The target is the archaeal KEOPS complex Pcc1-like subunit: MAGALEANSTIELTFRNFETARIVHDSLKPEELLPKGTRVEVKINLRKNNLSLDINAKDTAALRATINSFLRWVAVARDMTKV

The starting design is an 82-residue minibinder: NNPDDLELPKLIKIKIISKKKNKEVIITAPIAPGGGPLTINIKDDDGEEEIVVEGLTADEKIEVLIQVINKMMDKMDRQPPN

Structure prediction before any mutation:
């Protein structure tokens, strides 16, 4: 009944090239994005230069926690690119 | 982690759908130089809205993306903080 969930999100990342997308894909593990005791399903798909995260949550609180975990990853990546 | 492994993507697109609130938000943030403005598309019971934010650097686009998502999730929750 995953399709009957209250909230979902799709995060799409387009990278410069496939090698970069693959490195990020291998670095992103679905279980690291999930809060403990979670009511969330996360699928990570790699296609060419695109990395897609499909997040399906039983409620908005679970979706929020998962998106916040992703936003922390984005913030770290941003900090790593600064001089 | 390898710094090259954390390189920012050229484009970040996030779609968030709440069936309970009948609301859809799509944020498109071109990060690469020359990729265009950040756009926010909002669809709810009241209609559709598109917000275009021009003149942002890559860092600013990331910050706006984070802020918009946090605000949207707050509105979807509408519950007191735990």
């Amino acid at each position: 009944m995953a399709g009957a969930l209250e909230a979902n999100s799709t995060i799409e990342l387009t990278f410069r090239n496939f090698e970069t997308a693959r490195i990020v894909h291998d670095s992103l593990k679905p279980e690291e994005l999930l809060p403990k005791g979670t009511r969330v399903e996360v699928k990570i798909n790699l296609r060419k230069n695109n990395l897609s995260l499909d997040i399906n949550a039983k409620d908005t609180a679970a979706l929020r926690a998962t998106i916040n975990s992703f936003l922390r990853w984005v913030a770290v990546a941003r900090d790593m690119t600064k001089v | 982690n390898n710094p090259d492994d954390l390189e920012l993507p050229k484009l970040i697109k996030i779609k968030i759908i709440s069936k309970k609130k009948n609301k859809e938000v799509i944020i498109t943030a071109p990060i690469a130089p020359g990729g265009g403005p950040l756009t926010i598309n909002i669809k709810d019971d009241d209609g559709e809205e598109e917000i275009v934010v021009e003149g942002l650097t890559a860092d600013e686009k990331i910050e706006v993306l984070i802020q918009v998502i946090n605000k949207m999730m707050d509105k979807m929750d509408r519950q007191p903080p735990n």

The site combines a target strand, from E6 to T14, with a helical face running from T60 to T81. The binder pairs its first strand with the former, lays its first helix against the latter, and reaches target W73 and A77 with an N-terminal loop. All structures and binding outcomes here are computational predictions, not measurements. Each trial modifies the parent, meaning the best design so far.

## Trial 1: K13R+S18P

The K13R+S18P mutation compromises predicted affinity. Binder R13 keeps its backbone hydrogen bond to target E12 and adds a salt bridge, while P18, like the serine, only grazes the target. Binder I16 loses contact with target I67. Proline may distort the pairing strand, but neither replacement is tested alone.

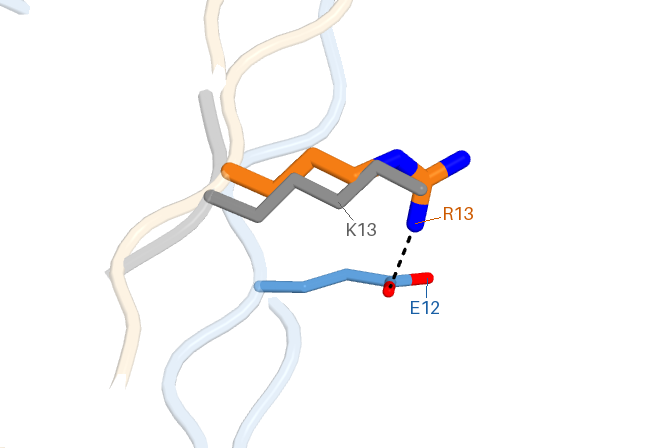
K13R beside target E12, with the old side chain gray, the new one orange and target residues blue. In every panel, a dashed line is a polar contact in that particular model; the text counts only contacts that most of the models share.

## Trial 2: L6P

Applied to the parent, L6P is predicted to disfavor binding. The loop leucine rests on target W73 and A77, whereas proline only brushes target F15 and T20. Losing this hydrophobic contact plausibly contributes.

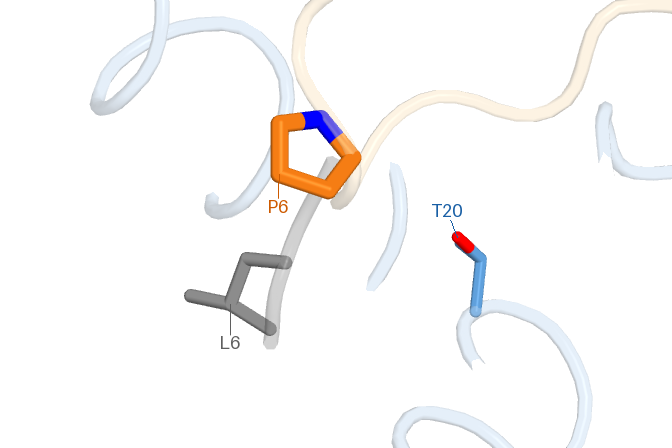
L6P and target T20, with the old binder superimposed on the new pose.

## Trial 3: I16Y+I66V

The binder is changed by I16Y+I66V, and severe impairment is predicted. On the strand, Y16 meets target L63 instead of I67; on the helix, V66 still reaches target L71. Binder K19 loses its backbone bond to target E6, and binder I69 leaves target L71. The bulky tyrosine may fit poorly, though the smaller valine could also matter.

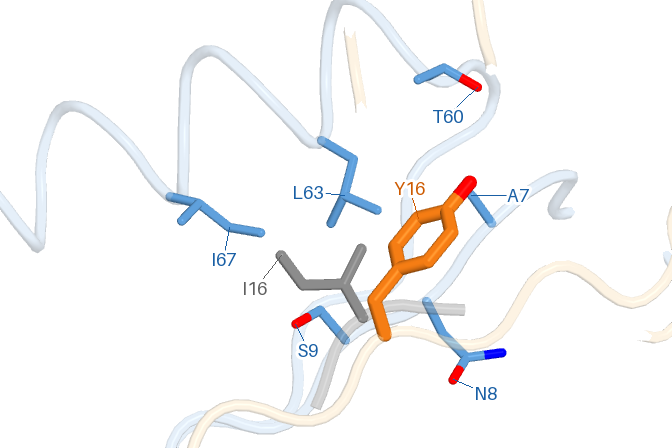
I16Y among target A7, N8, S9, T60, L63 and I67.

## Trial 4: S18D+K19L

S18D+K19L is a predicted gain for binding. Just beyond the strand, L19 retains the lysine's backbone bond to target E6 and adds packing against target L5, E6 and A7. Binder D18 remains marginal, while binder K20 gains a salt bridge to target E6. Leucine's nonpolar contact is a plausible cause, although it is not isolated. This variant becomes the parent.

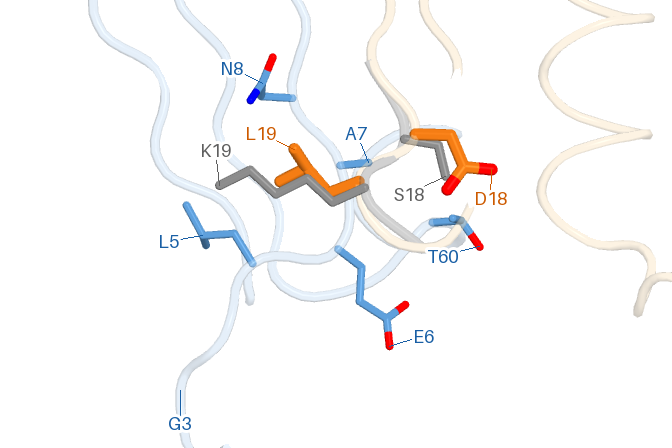
S18D+K19L with target G3, L5, E6, A7, N8 and T60.

## Trial 5: L6E+I69V

For the L6E+I69V variant, the computed strength of binding shrinks. Glutamate gives up the leucine's contacts with target W73, A77 and M80, a nonpolar patch ill suited to a charge. On the helix, V69 keeps target L71 and adds I67, so the loop replacement seems the likelier cause.

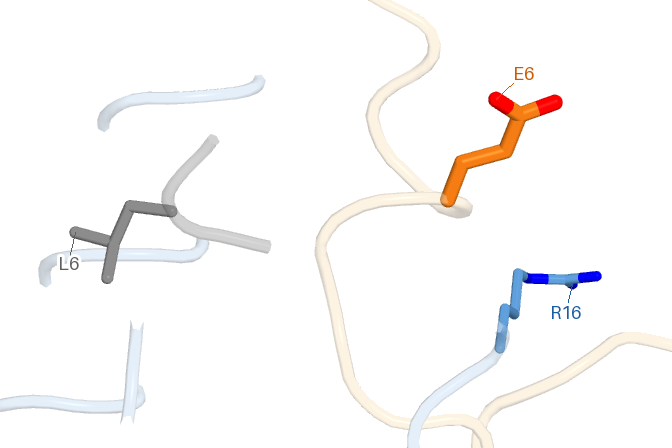
L6E near target R16, with the old binder superimposed on the new pose.

## Trial 6: K13M

Once K13M is adopted, the binder is expected to bind more tightly. Methionine preserves the backbone bond to target E12 and also lies against that residue, while binder I16 regains target I67 and binder D18 reaches target T60. A flexible, uncharged side chain apparently serves better here than lysine, despite the neighboring acid. K13M is carried forward with S18D+K19L.

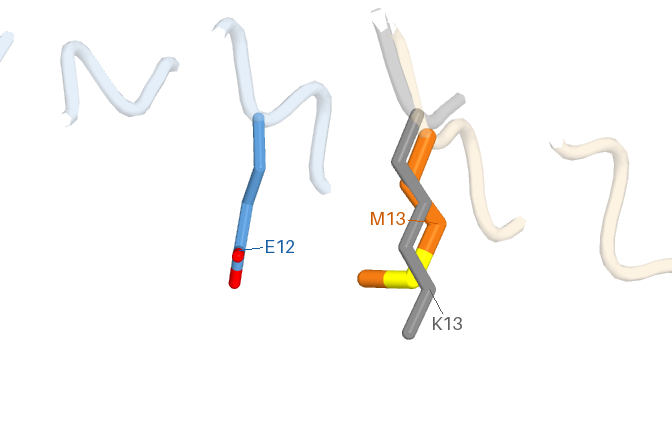
K13M beside target E12.

## Trial 7: L6E

The L6E mutation severely compromises modelled affinity. In this parent the leucine merely grazes target R16, and the glutamate only skims target T20, so local contacts do not explain the size of the loss. Elsewhere, the salt bridge between binder D59 and target R78 disappears, suggesting an indirect effect.

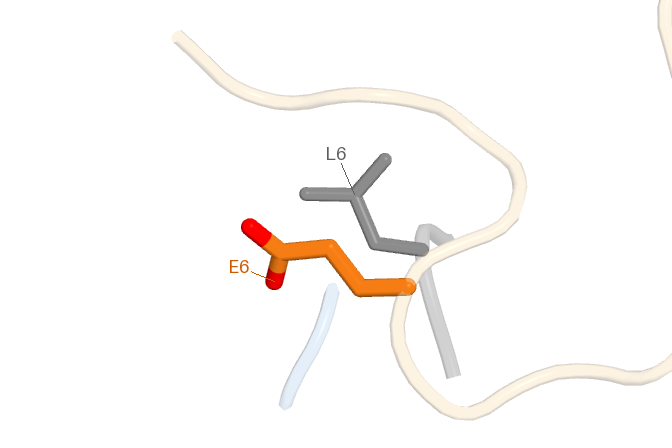
L6E, with no target residue close enough to be drawn.

## Trial 8: N70D

In the parent's helix, N70D is predicted to disfavor binding. The asparagine lies against target R64 and hydrogen-bonds to target N68. Aspartate trades these contacts for a salt bridge to R64, and the pose shifts. Binder D74 and D77 already pair with that arginine, so a third acid may offer less than the neutral amide.

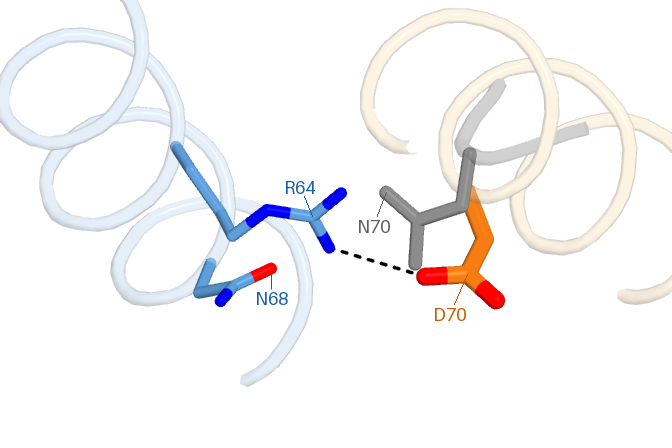
N70D with target R64 and N68.

## Trial 9: L11I+I16L

The strand is changed by L11I+I16L, and what follows is a computed impairment. Binder I11 keeps its backbone bond to target T14 and adds packing there, while L16 still meets target I67. Binder D18 loses target T60, but the contacts do not clearly explain the result.

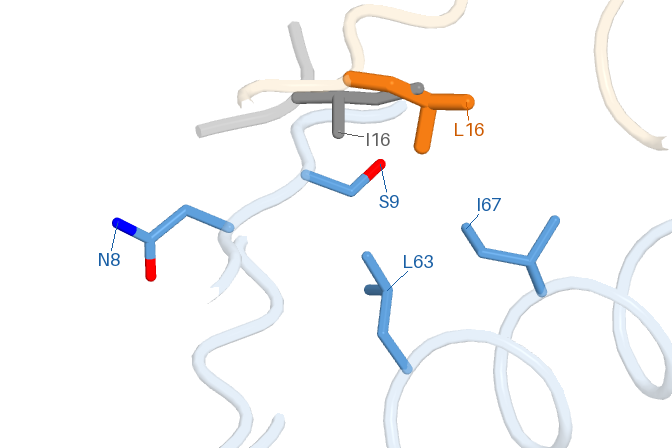
I16L among target N8, S9, L63 and I67.

## Trial 10: L19T

L19T is a large predicted loss for binding. Threonine still hydrogen-bonds to the backbone of target E6, but the backbone-to-backbone pairing is gone, as is the packing on target E6 and A7. A short, polar side chain branched near the backbone seems unable to secure this end of the strand.

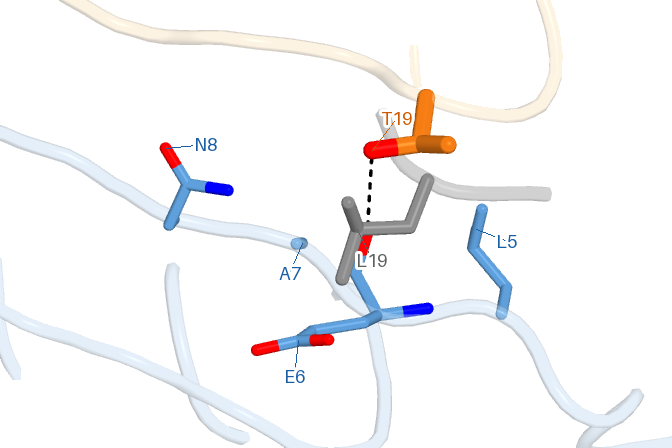
L19T with target L5, E6, A7 and N8.

## Trial 11: L8E+L19V

For L8E+L19V, the modelled strength of binding shrinks sharply. Binder E8 forms a salt bridge with target R78 but loses the leucine's hydrogen bond to target R16. V19 only grazes target E6 and N8, without the backbone bond. Valine resembles threonine in shape, suggesting that position 19 needs reach as well as hydrophobicity, though L8E may share the cost.

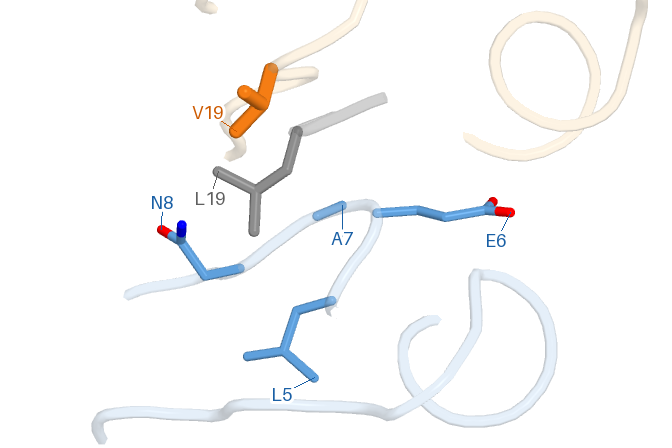
L19V with target L5, E6, A7 and N8.

## Trial 12: L6E+E7K

With L6E+E7K, the binder is expected to bind more loosely. The new glutamate makes only glancing contacts around target R16, and K7 meets target M80 where the original residue rested on R78 and T81. The loss is milder than with L6E alone, a difference the contacts leave unexplained.

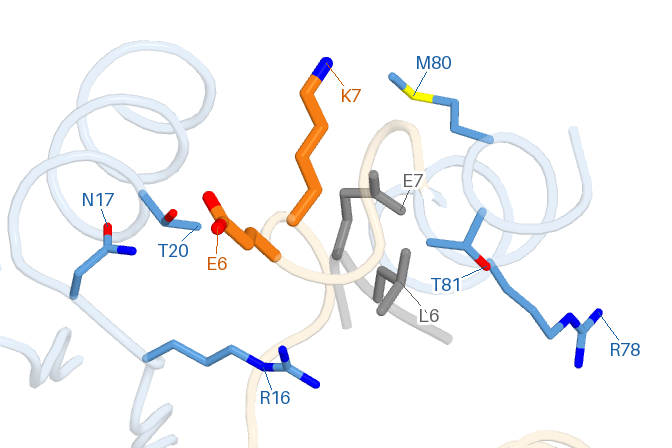
L6E+E7K with target R16, N17, T20, R78, M80 and T81.

## Trial 13: P9E+P33I

The P9E+P33I mutation compromises predicted affinity. Binder E9 gains a backbone bond to target R16 and a salt bridge to target R78, but abandons the proline's packing on target L13 and F15. In another loop, I33 largely loses the proline's contact with R16. The new polar bonds apparently cannot repay the lost packing or loop rigidity.

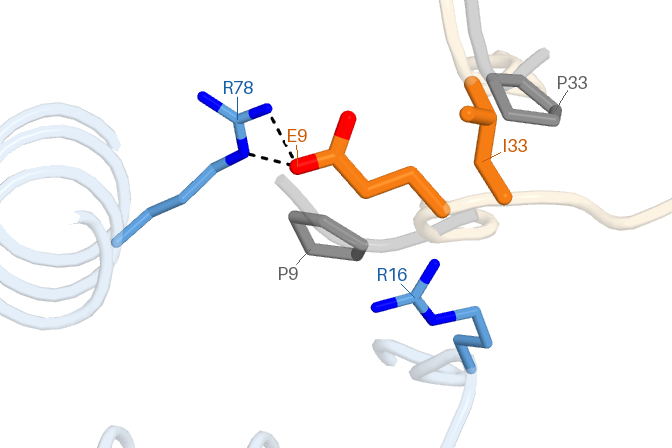
P9E+P33I with target R16 and R78, the old binder superimposed on the new pose.

## Trial 14: E7K+I69V

Applied to the parent, E7K+I69V disfavors binding in the prediction. Binder K7 leaves target R78 and T81, only brushing F15, V24 and W73, while V69 contacts target L71 instead of I67. Either the displaced loop or the smaller helix side chain could be responsible.

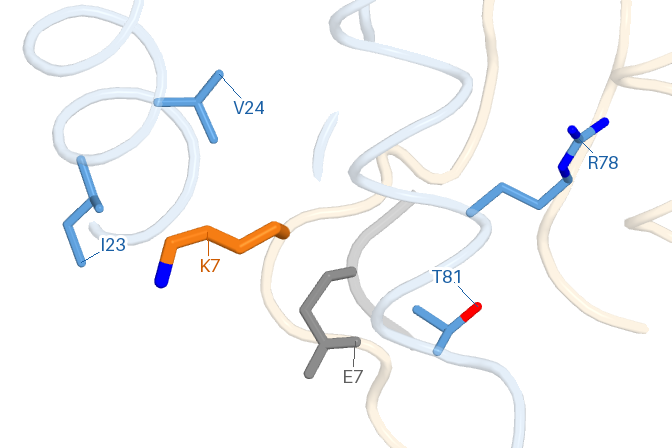
E7K with target I23, V24, R78 and T81.

## Trial 15: M13K+I66S

The binder is changed by M13K+I66S, and impairment is predicted. Restoring lysine removes the packing on target E12, undoing the favorable replacement of trial 6. Serine scarcely reaches target L71, whereas the isoleucine covers both L71 and R72. This may add to the loss, but its share cannot be separated.

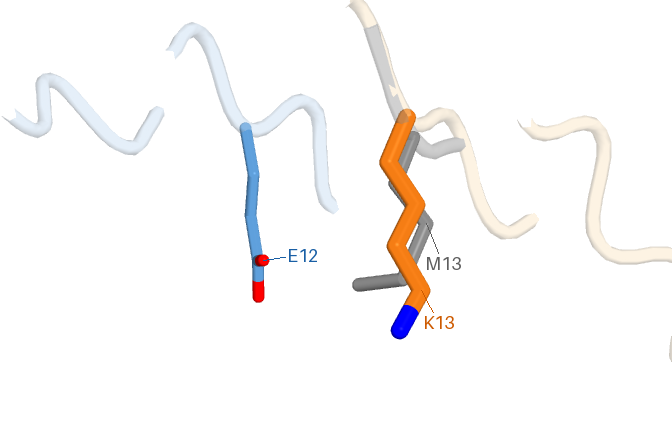
M13K beside target E12.

## Trial 16: E7K

E7K is predicted to be roughly binding-neutral. Lysine keeps the glutamate's contacts with target R78 and T81 and adds K82, suggesting that charge matters little here. This points toward the accompanying replacements in trials 12 and 14, although the loop sits differently in those variants. The parent is retained.

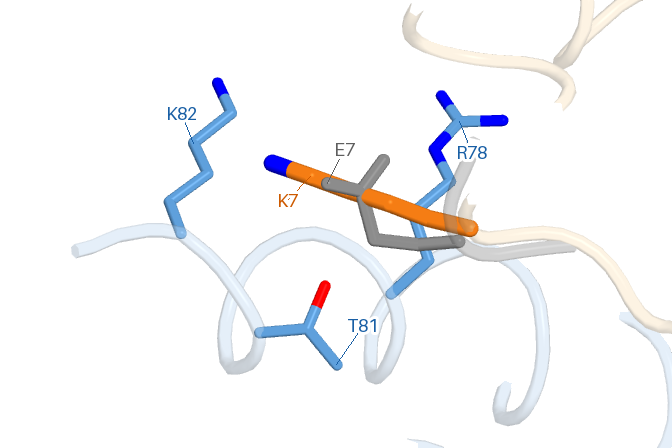
E7K with target R78, T81 and K82.

## The resulting design

The best design comes from trial 6 and carries K13M+S18D+K19L. It is predicted to bind far better than the starting design, with a confidently modelled interface.

Its sequence is: NNPDDLELPKLIMIKIIDLKKNKEVIITAPIAPGGGPLTINIKDDDGEEEIVVEGLTADEKIEVLIQVINKMMDKMDRQPPN

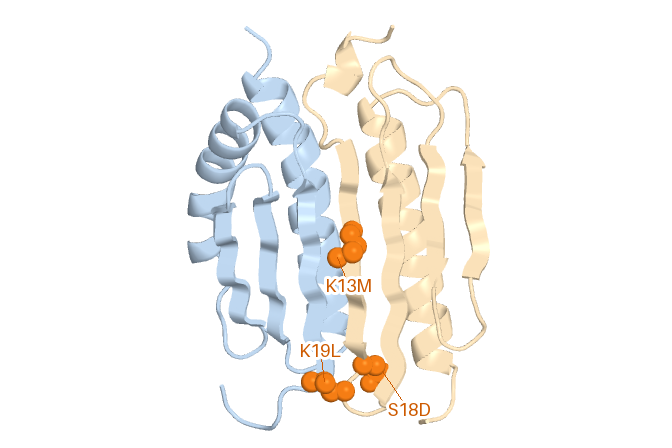
The final complex, with the target pale blue, the binder pale orange and the side chains that differ from the start as orange spheres.

## What the target wants

The predictions favor a binder whose residues 10 to 19 pair backbone to backbone with the target strand from T14 to E6. Leucine at binder position 19 supplies nonpolar reach to target E6 and A7, and methionine at 13 suits target E12 better than lysine. Isoleucine at 16, against target I67, is best retained on the evidence of paired replacements.

On the binder helix, the favored design sets hydrophobic I62, I66, I69 and M73 against target A75, L71, I67 and L63. Acidic D59, E63, D74 and D77 meet target R78, R72 and R64, while position 70 prefers neutral asparagine to aspartate. In the loop, the predictions favor keeping leucine at 6 and, less certainly, proline at 9, whereas position 7 tolerates either charge.

They disfavor glutamate or proline at binder position 6 and short, branched side chains at 19. Salt bridges bought at the expense of packing or hydrogen bonds are also best avoided, since the variants making that trade are all predicted to bind less well.